A valine flanked by glutamates sat in the middle of the site, a hydrophobic spot on an acidic helix near the C-terminus of the target, the UPF0122 protein MYPE4850 from Malacoplasma penetrans. The binder was an antibody Fv. Structures and binding effects alike were computed predictions, not measurements.

Target: MKELDLSQISLLIDFYGNLLTDKQLQNLIDYYFNDLSLSEIAANNNVSRTAIHDSIKKSKNELEQFENKLKFIYRFNLRKEIYKQIKDNNLLDQLLETEVEQLWKTK

Starting Fv: VH: QVQLVQSGAEVKKPGASVKVSCKASGYISVFDYFHWVRQAPGQGLEWMGHIYLEVDHTKYAPRLQDRVTMTRDTSTSTVYMELSSLRSEDTAVYYCAREIRYYHLYWGQGTTVTVSS VL: DVVMTQSPLSLPVTLGQPASISCKSSQSLVSFLGHTKLNWFQQRPGQSPRRLIYWASNRASGVPDRFSGSGSGTDFTLKISRVEAEDVGVYYCMQSAQSPYTFGQGTRLEIK

Backbone model:
């Protein structure tokens, strides 16, 4: 399995994790951030190790493809540099609200 | 699992300063805010301010803005609150709170600061 | 500053019965993006606060479904459908619609 840097997978999850199914996202979190092995995740989900390996690989590829096409992370990094120059605190607060606040209902 | 661990209790004299640390563990999002909230003995909660880590943006309650400074150390995932020109009225438990996307909020254990003559 | 006013300030409740706490704001809590920035917190004796409700009616993760929030405009209510012994503590509303963020005075919930 191709390994991404943890900071890279964190950014992909921050921006695109909601586009994955709940199961896909949980498998990524368990593997990358909760230190579970593929075998442990497979046991917890009552599926084969190969099924979990394939799920994680597919989810990573989907996240990478979202960024390749949409560039949300790239454009966010550009906007961060502009935000550092803004002196109007009220305008900056409004802009940050659009970046930070989740605009859709979570369950 | 997200945890916030704050520095230990402090006893200060009027006119001194105090600096409280708050160390975050676990996964850190680019959407995080850190707040500081204090509670005087037997009293309610008072919001002191917050810092948005990703662009180092701070906001302070106007009552405190001349005396409070909030900073960060990204290499250690630690935020700090410093309150200067301490008065007896500043005796309180000081909490840090980590807010993720406005709907997840995690609290530190609190740091007691006592200001006595 | 936005003034947050809670009532009652003291709330004795019989175990297993419902409880209701009112919070009123001095102005609208609707943000730029259309969310009502009203929060409810619980503070058990000797513990850090914990958020129960955000955006007036959304239950925070891990909060039992016996807690619910409602309201619009400037009038808000926290309800506990069946009070349990672990619910003893002080409850605060808080607005995060504009700086400085402000809390209500607190409501002390006790078992009779």
């Amino acid at each position: 399995m191709k390994e991404l840097d943890l900071s890279q997978i964190s950014l992909l999850i921050d921006f695109y994790g909601n586009l994955l199914t709940d199961k896909q996202l949980q498998n990524l979190i368990d593997y990358y951030f909760n230190d579970l092995s593929l075998s442990e995740i497979a046991a917890n989900n009552n599926v084969s190790r190969t099924a979990i390996h394939d799920s994680i690989k597919k989810s990573k590829n989907e996240l990478e493809q979202f960024e390749n096409k949409l560039k949300f992370i790239y454009r966010f990094n550009l906007r961060k540099e502009i935000y550092k120059q803004i002196k109007d605190n009220n305008l900056l607060d409004q802009l940050l609200e659009t970046e930070v606040e989740q605009l859709w209902k979570t369950k | 699992q997200v945890q916030l661990v704050q520095s230990g209790a402090e006893v200060k004299k009027p006119g001194a300063s105090v600096k409280v640390s708050c160390k975050a563990s676990g996964y850190i999002s680019v959407f995080d805010y850190f707040h500081w909230v204090r509670q005087a003995p037997g009293q309610g909660l008072e919001w002191m301010g917050h810092i948005y880590l990703e662009v180092d943006h701070t906001k302070y309650a106007p009552r405190l803005q001349d005396r409070v400074t909030m900073t960060r150390d990204t290499s250690t995932s630690t935020v700090y609150m410093e309150l200067s020109s301490l008065r007896s009225e500043d005796t309180a438990v000081y909490y840090c709170a980590r807010e993720i996307r406005y709907y997840h909020l995690y609290w530190g254990q609190g740091t007691t600061v006592t200001v006595s003559s | 500053d936005v003034v947050m006013t809670q009532s009652p300030l003291s709330l004795p409740v019989t175990l297993g019965q419902p409880a209701s706490i009112s919070c009123k704001s001095s102005q609208s809590l609707v943000s730029f993006l259309g969310h009502t920035k009203l929060n409810w917190f619980q503070q058990r004796p000797g513990q850090s606060p914990r958020r129960l409700i955000y955006w007036a009616s959304n239950r925070a993760s891990g909060v039992p479904d016996r807690f619910s929030g409602s309201g619009s405009g400037t009038d808000f209510t926290l309800k506990i459908s069946r009070v349990e012994a672990e619910d003893v503590g002080v409850y605060y509303c808080m607005q995060s619609a504009q700086s400085p963020y402000t809390f209500g005075q607190g409501t002390r919930l006790e078992i009779k």

Numbering is sequential along each chain; binder residues carry VH or VL, and the rest are the target's. Each round was compared with the reference, the best design up to that point.

Round 1 changed VH Tyr33, which rested against Val100, to Thr. The variant was predicted to bind worse. Threonine made no lasting contact and VH Tyr52 also left Val100, suggesting looser packing around the valine.

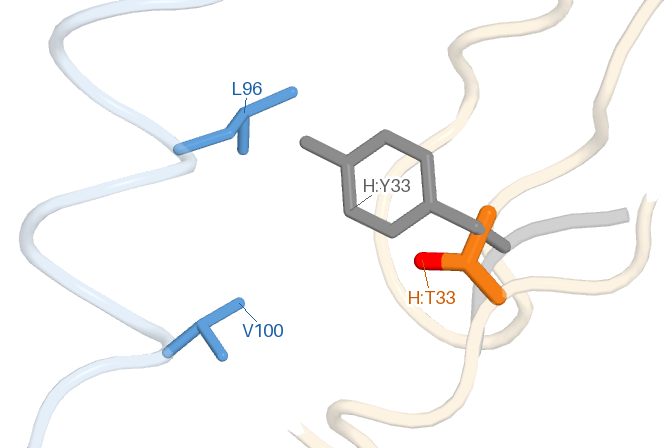
VH Tyr33 to Thr near Leu96 and Val100, with the old side chain gray, the new one orange and target residues blue. Each close-up shows one of several predicted models, with close polar atoms joined by dashes; only those that persist from model to model count as bonds in the text.

Round 2 paired VH Tyr52 to Phe with VH Glu54 to Ala. The tyrosine had covered Leu96 and Val100, while the glutamate touched Phe76 and formed a salt bridge with Lys80. Predicted binding was about the same. Phenylalanine kept the ring's contacts and alanine lost the bridge, so opposing effects may have cancelled.

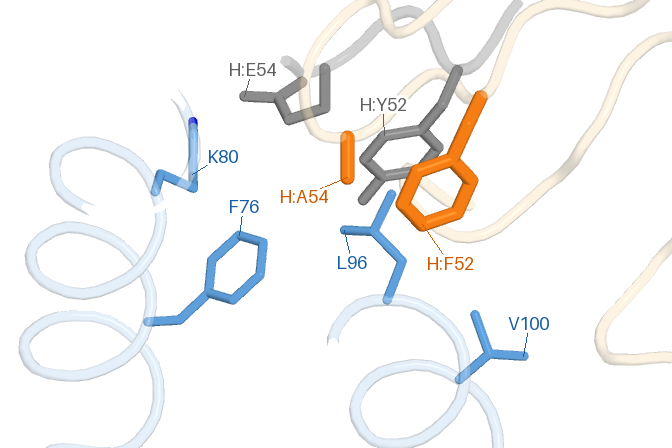
VH Tyr52 to Phe and VH Glu54 to Ala, with Phe76, Lys80, Leu96 and Val100.

Round 3 combined VH Tyr27 to Ile with VL Phe32 to Tyr. The former had touched Phe33 and hydrogen-bonded to Asp14 and the Ser10 backbone; the latter lay on Gln94. The pair was predicted to bind worse. Isoleucine kept only Phe33, while the new tyrosine added Thr98 and a bond to the Gln94 backbone. Either mutation could have been responsible.

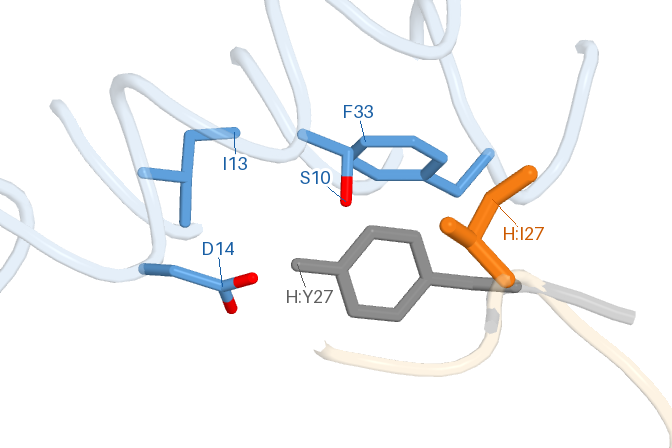
VH Tyr27 to Ile, with Ser10, Ile13, Asp14 and Phe33.

In round 4, VL His35 to Tyr and VL Trp55 to Tyr replaced rings lying against Glu101. The prediction hardly moved. Both tyrosines still met Glu101, and their new hydrogen bonds, to the Gln102 backbone and Glu101 respectively, may have been offset by those VH Tyr27 lost.

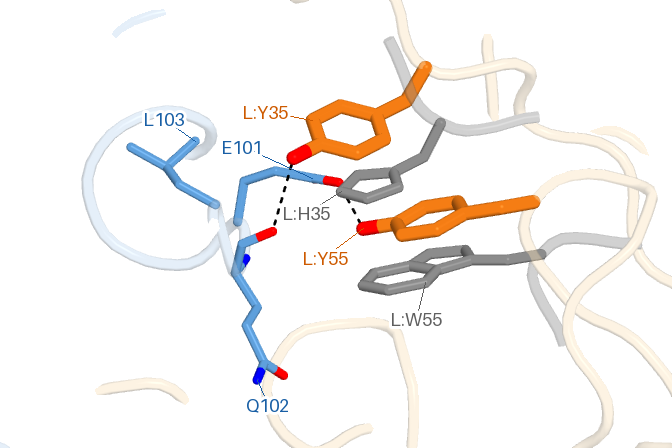
VL His35 to Tyr and VL Trp55 to Tyr, with Glu101 and Gln102.

VH His57 to Ser, in round 5, removed a ring that touched Leu92 and Leu96 and hydrogen-bonded to Asp93. Binding was predicted to be slightly worse. Serine only grazed the leucines and lost the bond, probably for lack of reach.

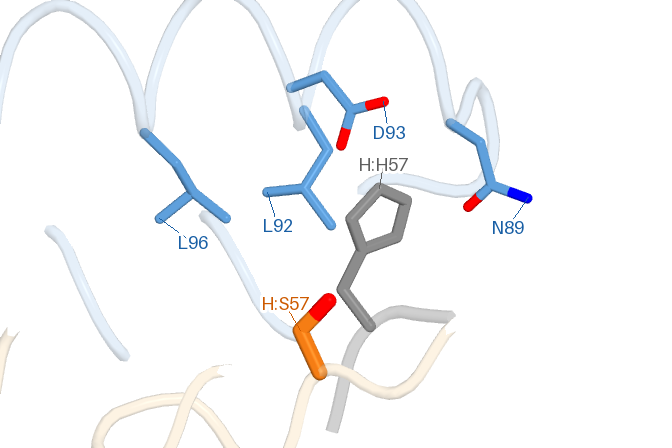
VH His57 to Ser, with Leu92, Asp93 and Leu96.

Round 6 reversed a charge with VH Arg101 to Asp; the arginine had touched Gln102 and bonded to the Asp14 backbone. This was predicted to bind about as well. Aspartate formed a salt bridge with Lys107, apparently an even trade.

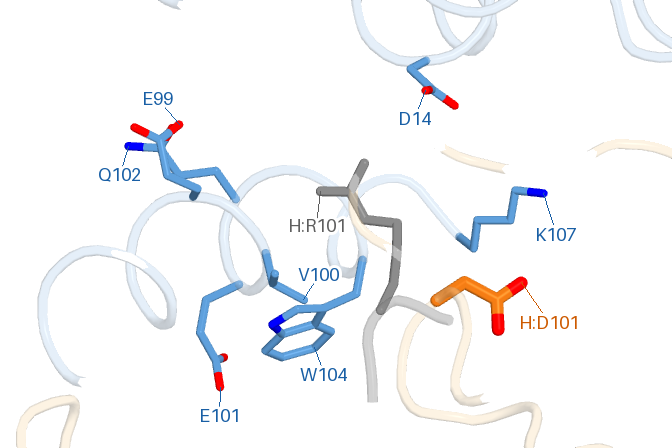
VH Arg101 to Asp, with Asp14, Gln102 and Lys107.

Round 7 combined VH His57 to Arg, beside Asp93 and the leucines, with VH Arg101 to Tyr, beside Asp14 and Gln102. Predicted binding stayed level. The new arginine bonded to Asn89 and the Tyr83 and Ile86 backbones, and the tyrosine met Asp14, Val100 and Trp104, perhaps replacing what was lost.

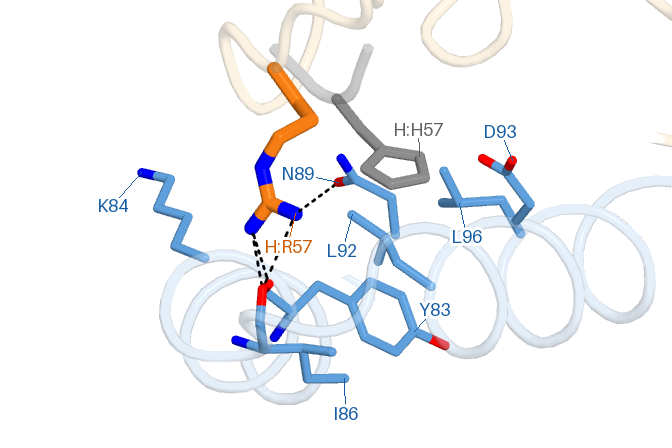
VH His57 to Arg, with Tyr83, Ile86, Asn89 and Asp93.

Round 8, VH Tyr33 to Val, again took that ring off Val100. The variant was predicted to bind much like the reference. Valine made no lasting contact either, so losing the ring could not by itself explain the threonine result; a nonpolar side chain may simply have sat better here.

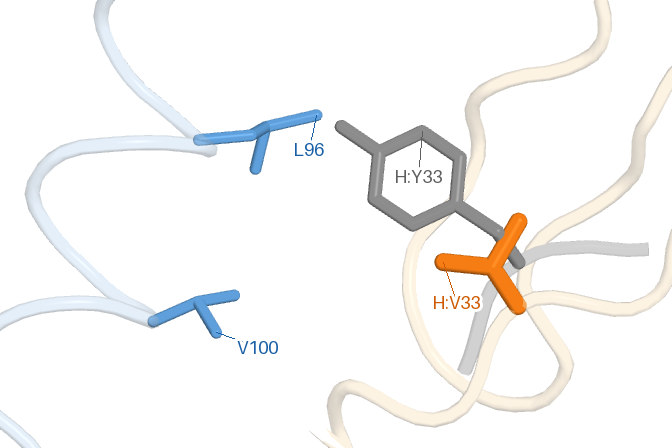
VH Tyr33 to Val, with Leu96 and Val100.

Round 9 made VH Tyr52 to Phe alone, over Leu96 and Val100. It was predicted to bind better and became the reference. The ring kept the same partners, so the likely benefit was removing a hydroxyl from a hydrophobic patch. By comparison, VH Glu54 to Ala had probably cost something in round 2.

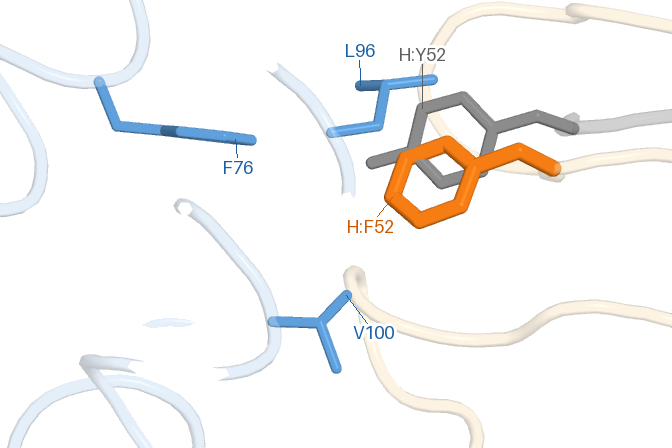
VH Tyr52 to Phe, with Phe76, Leu96 and Val100.

In round 10, VH His104, which only brushed Thr106, went to Lys. No real change in binding was predicted. Lysine skimmed Thr106 and Lys107, seemingly too loosely to matter.

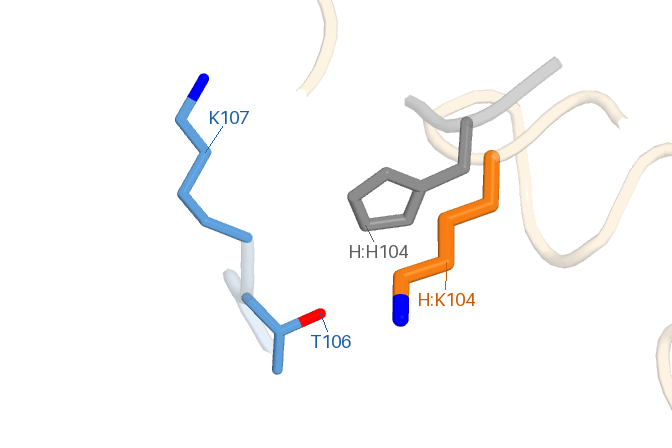
VH His104 to Lys, with Thr106 and Lys107.

Round 11 joined VH Phe31 to Leu with VL His35 to Arg. The phenylalanine had nestled among Asp14, Phe15, Glu99 and Val100, and the histidine hydrogen-bonded to Glu101. Predicted binding was probably worse. Arginine made a salt bridge with Glu101, while leucine exchanged Glu99 and Val100 for Phe76 and Leu103. Leaving the valine may have hurt, though neither mutation was isolated.

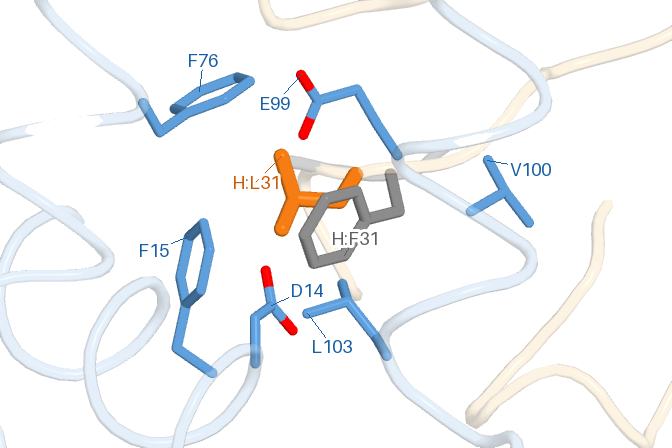
VH Phe31 to Leu, with Asp14, Phe15, Phe76, Glu99, Val100 and Leu103.

Round 12 took VH Phe31 to Ser and VH Phe52 to Gly, replacing rings that converged on Val100 from the Phe15 and Leu96 sides. This design was predicted to bind far worse. Serine kept only Val100, glycine held nothing, and VH Glu54 and VH Val55 lost their packing against Lys80. Together the mutations presumably hollowed out the hydrophobic centre.

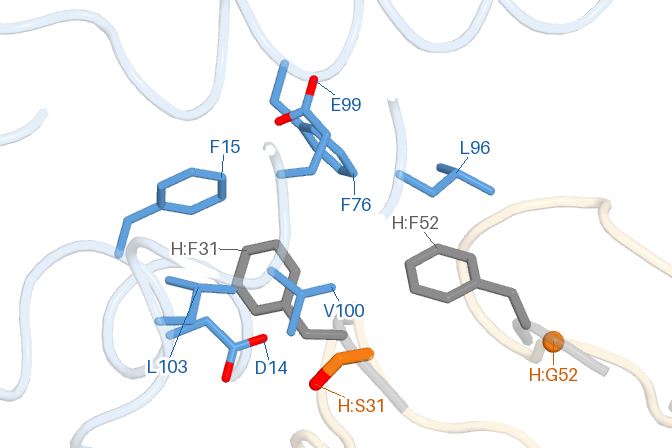
VH Phe31 to Ser and VH Phe52 to Gly, with Phe15, Leu96 and Val100.

Round 13 isolated VL Phe32 to Tyr, where the ring now lay along Gln94, Glu97 and Thr98. It was predicted to bind worse. Tyrosine bonded to the Gln94 backbone but left Glu97, and the bond may not have repaid the cost of stripping water from a hydroxyl.

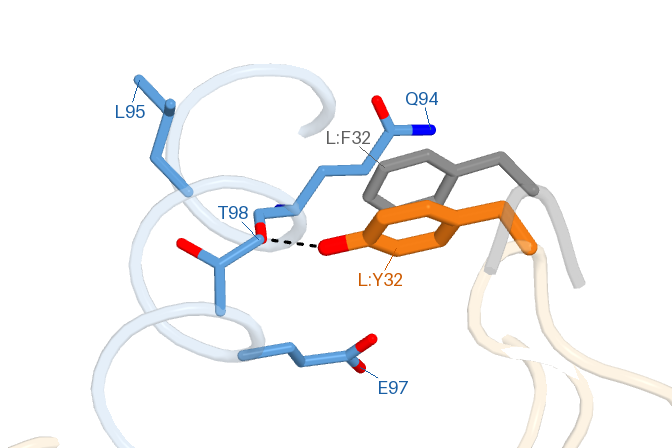
VL Phe32 to Tyr, with Gln94, Glu97 and Thr98.

VL Phe32 to Gln, on that same stretch of helix, followed in round 14. This too was predicted to bind worse. Glutamine touched only Gln94; both results suggested that a nonpolar ring best covered the carbon portions of these polar residues.

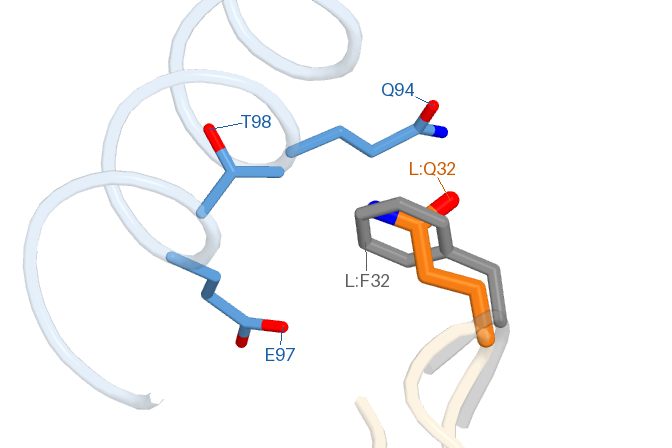
VL Phe32 to Gln, with Gln94, Glu97 and Thr98.

Round 15 altered CDR-H3 with VH Arg101 to Gly and VH Tyr102 to Pro. Both had touched Val100, and the arginine also reached Trp104 and the Asp14 backbone. The pair was predicted to bind far better and was carried forward. Glycine made scant contact, proline sat against Val100 and Glu101, and VH Tyr27 gained packing and a hydrogen bond with Trp104. A less bulky, reshaped loop plausibly let the target's tail settle closer, but the credit could not be divided.

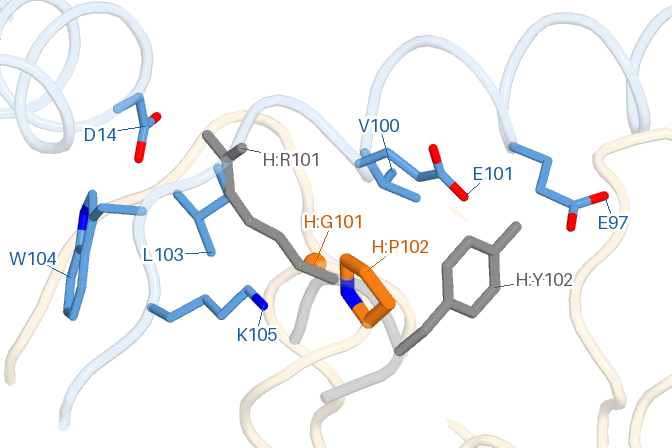
VH Arg101 to Gly and VH Tyr102 to Pro, with Asp14, Val100, Glu101 and Trp104.

Round 16 changed VL Ser31, a hydrogen-bond partner of Glu97, to Asp. Predicted binding roughly matched the new reference. The mutation put like charges close together, and the contacts did not explain why that was tolerated.

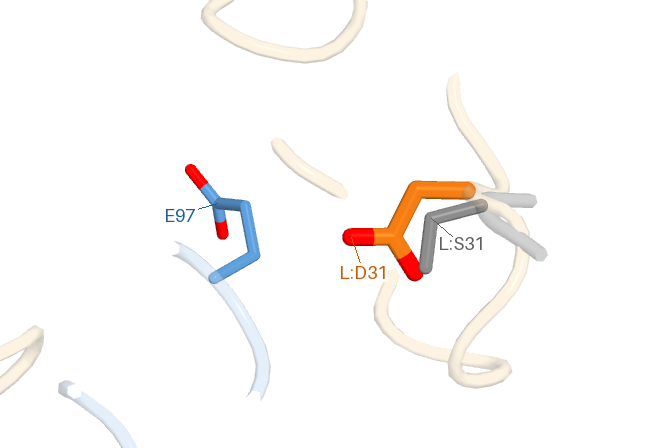
VL Ser31 to Asp, with Glu97.

In round 17, VH His104 to Tyr replaced a residue that now touched Trp104 and Thr106 and bonded to the Trp104 backbone. The variant was predicted to bind about equally well. Tyrosine lay against Leu103 and Trp104 and bonded to Thr106, apparently an equivalent hold on the tail.

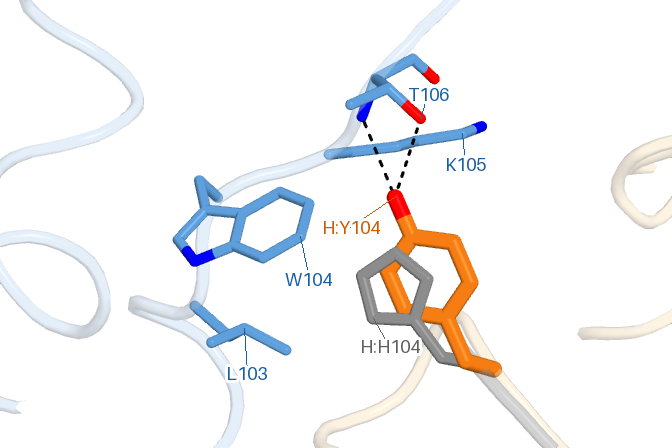
VH His104 to Tyr, with Leu103, Trp104 and Thr106.

Round 18 changed VH His57 to Leu, where histidine touched Asn89, Leu92 and Leu96 and bonded to Asp93. Binding was predicted to be far worse. Leucine kept only the target's leucines, and the Fv shifted on the target. Serine and arginine had lost the Asp93 bond at little cost in earlier backgrounds, so the trouble was more likely a wholly nonpolar group beside Asn89 and Asp93.

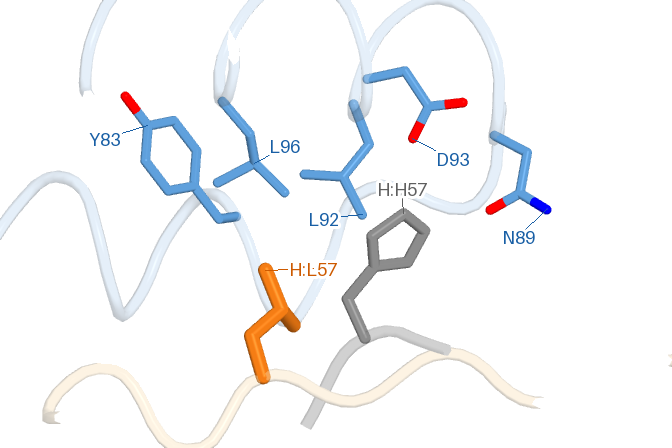
VH His57 to Leu, with Asn89, Leu92, Asp93 and Leu96.

Round 19 changed VH Val55, lying against Lys80 and Leu96, to Leu. Predicted to bind slightly better, it became the reference. Leucine kept those contacts and reached Tyr83 and Lys84, probably filling the space between the helices more fully.

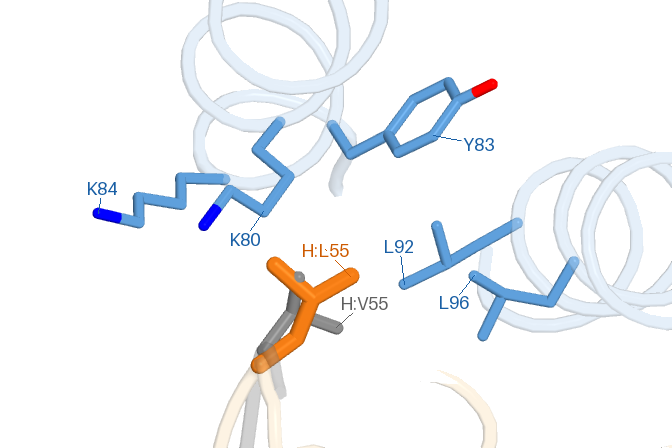
VH Val55 to Leu, with Lys80, Tyr83, Lys84 and Leu96.

That design was the best overall, with a confidently modelled interface, and was predicted to bind far better than the start. It carried VH Tyr52 to Phe, VH Val55 to Leu, VH Arg101 to Gly and VH Tyr102 to Pro.

Final Fv: VH: QVQLVQSGAEVKKPGASVKVSCKASGYISVFDYFHWVRQAPGQGLEWMGHIFLELDHTKYAPRLQDRVTMTRDTSTSTVYMELSSLRSEDTAVYYCAREIGPYHLYWGQGTTVTVSS VL: DVVMTQSPLSLPVTLGQPASISCKSSQSLVSFLGHTKLNWFQQRPGQSPRRLIYWASNRASGVPDRFSGSGSGTDFTLKISRVEAEDVGVYYCMQSAQSPYTFGQGTRLEIK

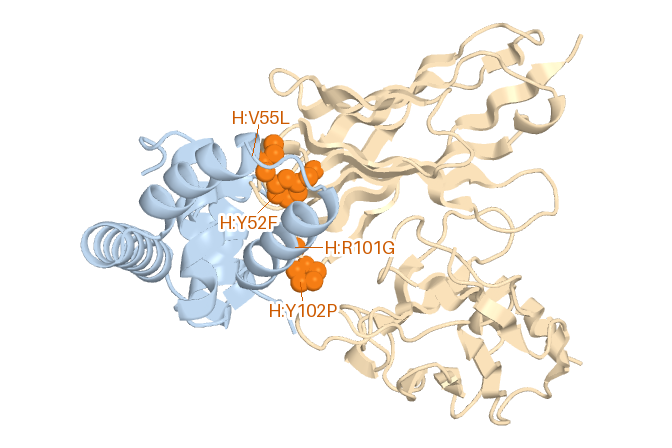
The final complex, with the target pale blue, the binder pale orange and side chains that differ from the start as orange spheres.

The predictions favored a hydrophobic centre over Phe15, Leu96 and Val100, with phenylalanines at VH 31 and VH 52, leucine at VH 55, and a compact Gly-Pro pair at VH 101 and VH 102. Around it they favored a polar side chain at VH 57, a plain phenyl ring at VL 32 and probably glutamate at VH 54 for Lys80. The best design also kept VH Tyr27 and VH Ser29 bonded to Asp14, and VH Lys59 and VL Lys37 paired with Asp93 and Glu97, though none was varied alone. VH 104 and VL 31 tolerated the changes tried. The predictions argued against shrinking both central rings, adding a hydroxyl at VH 52 or VL 32, and placing glutamine at VL 32, threonine at VH 33 or leucine at VH 57.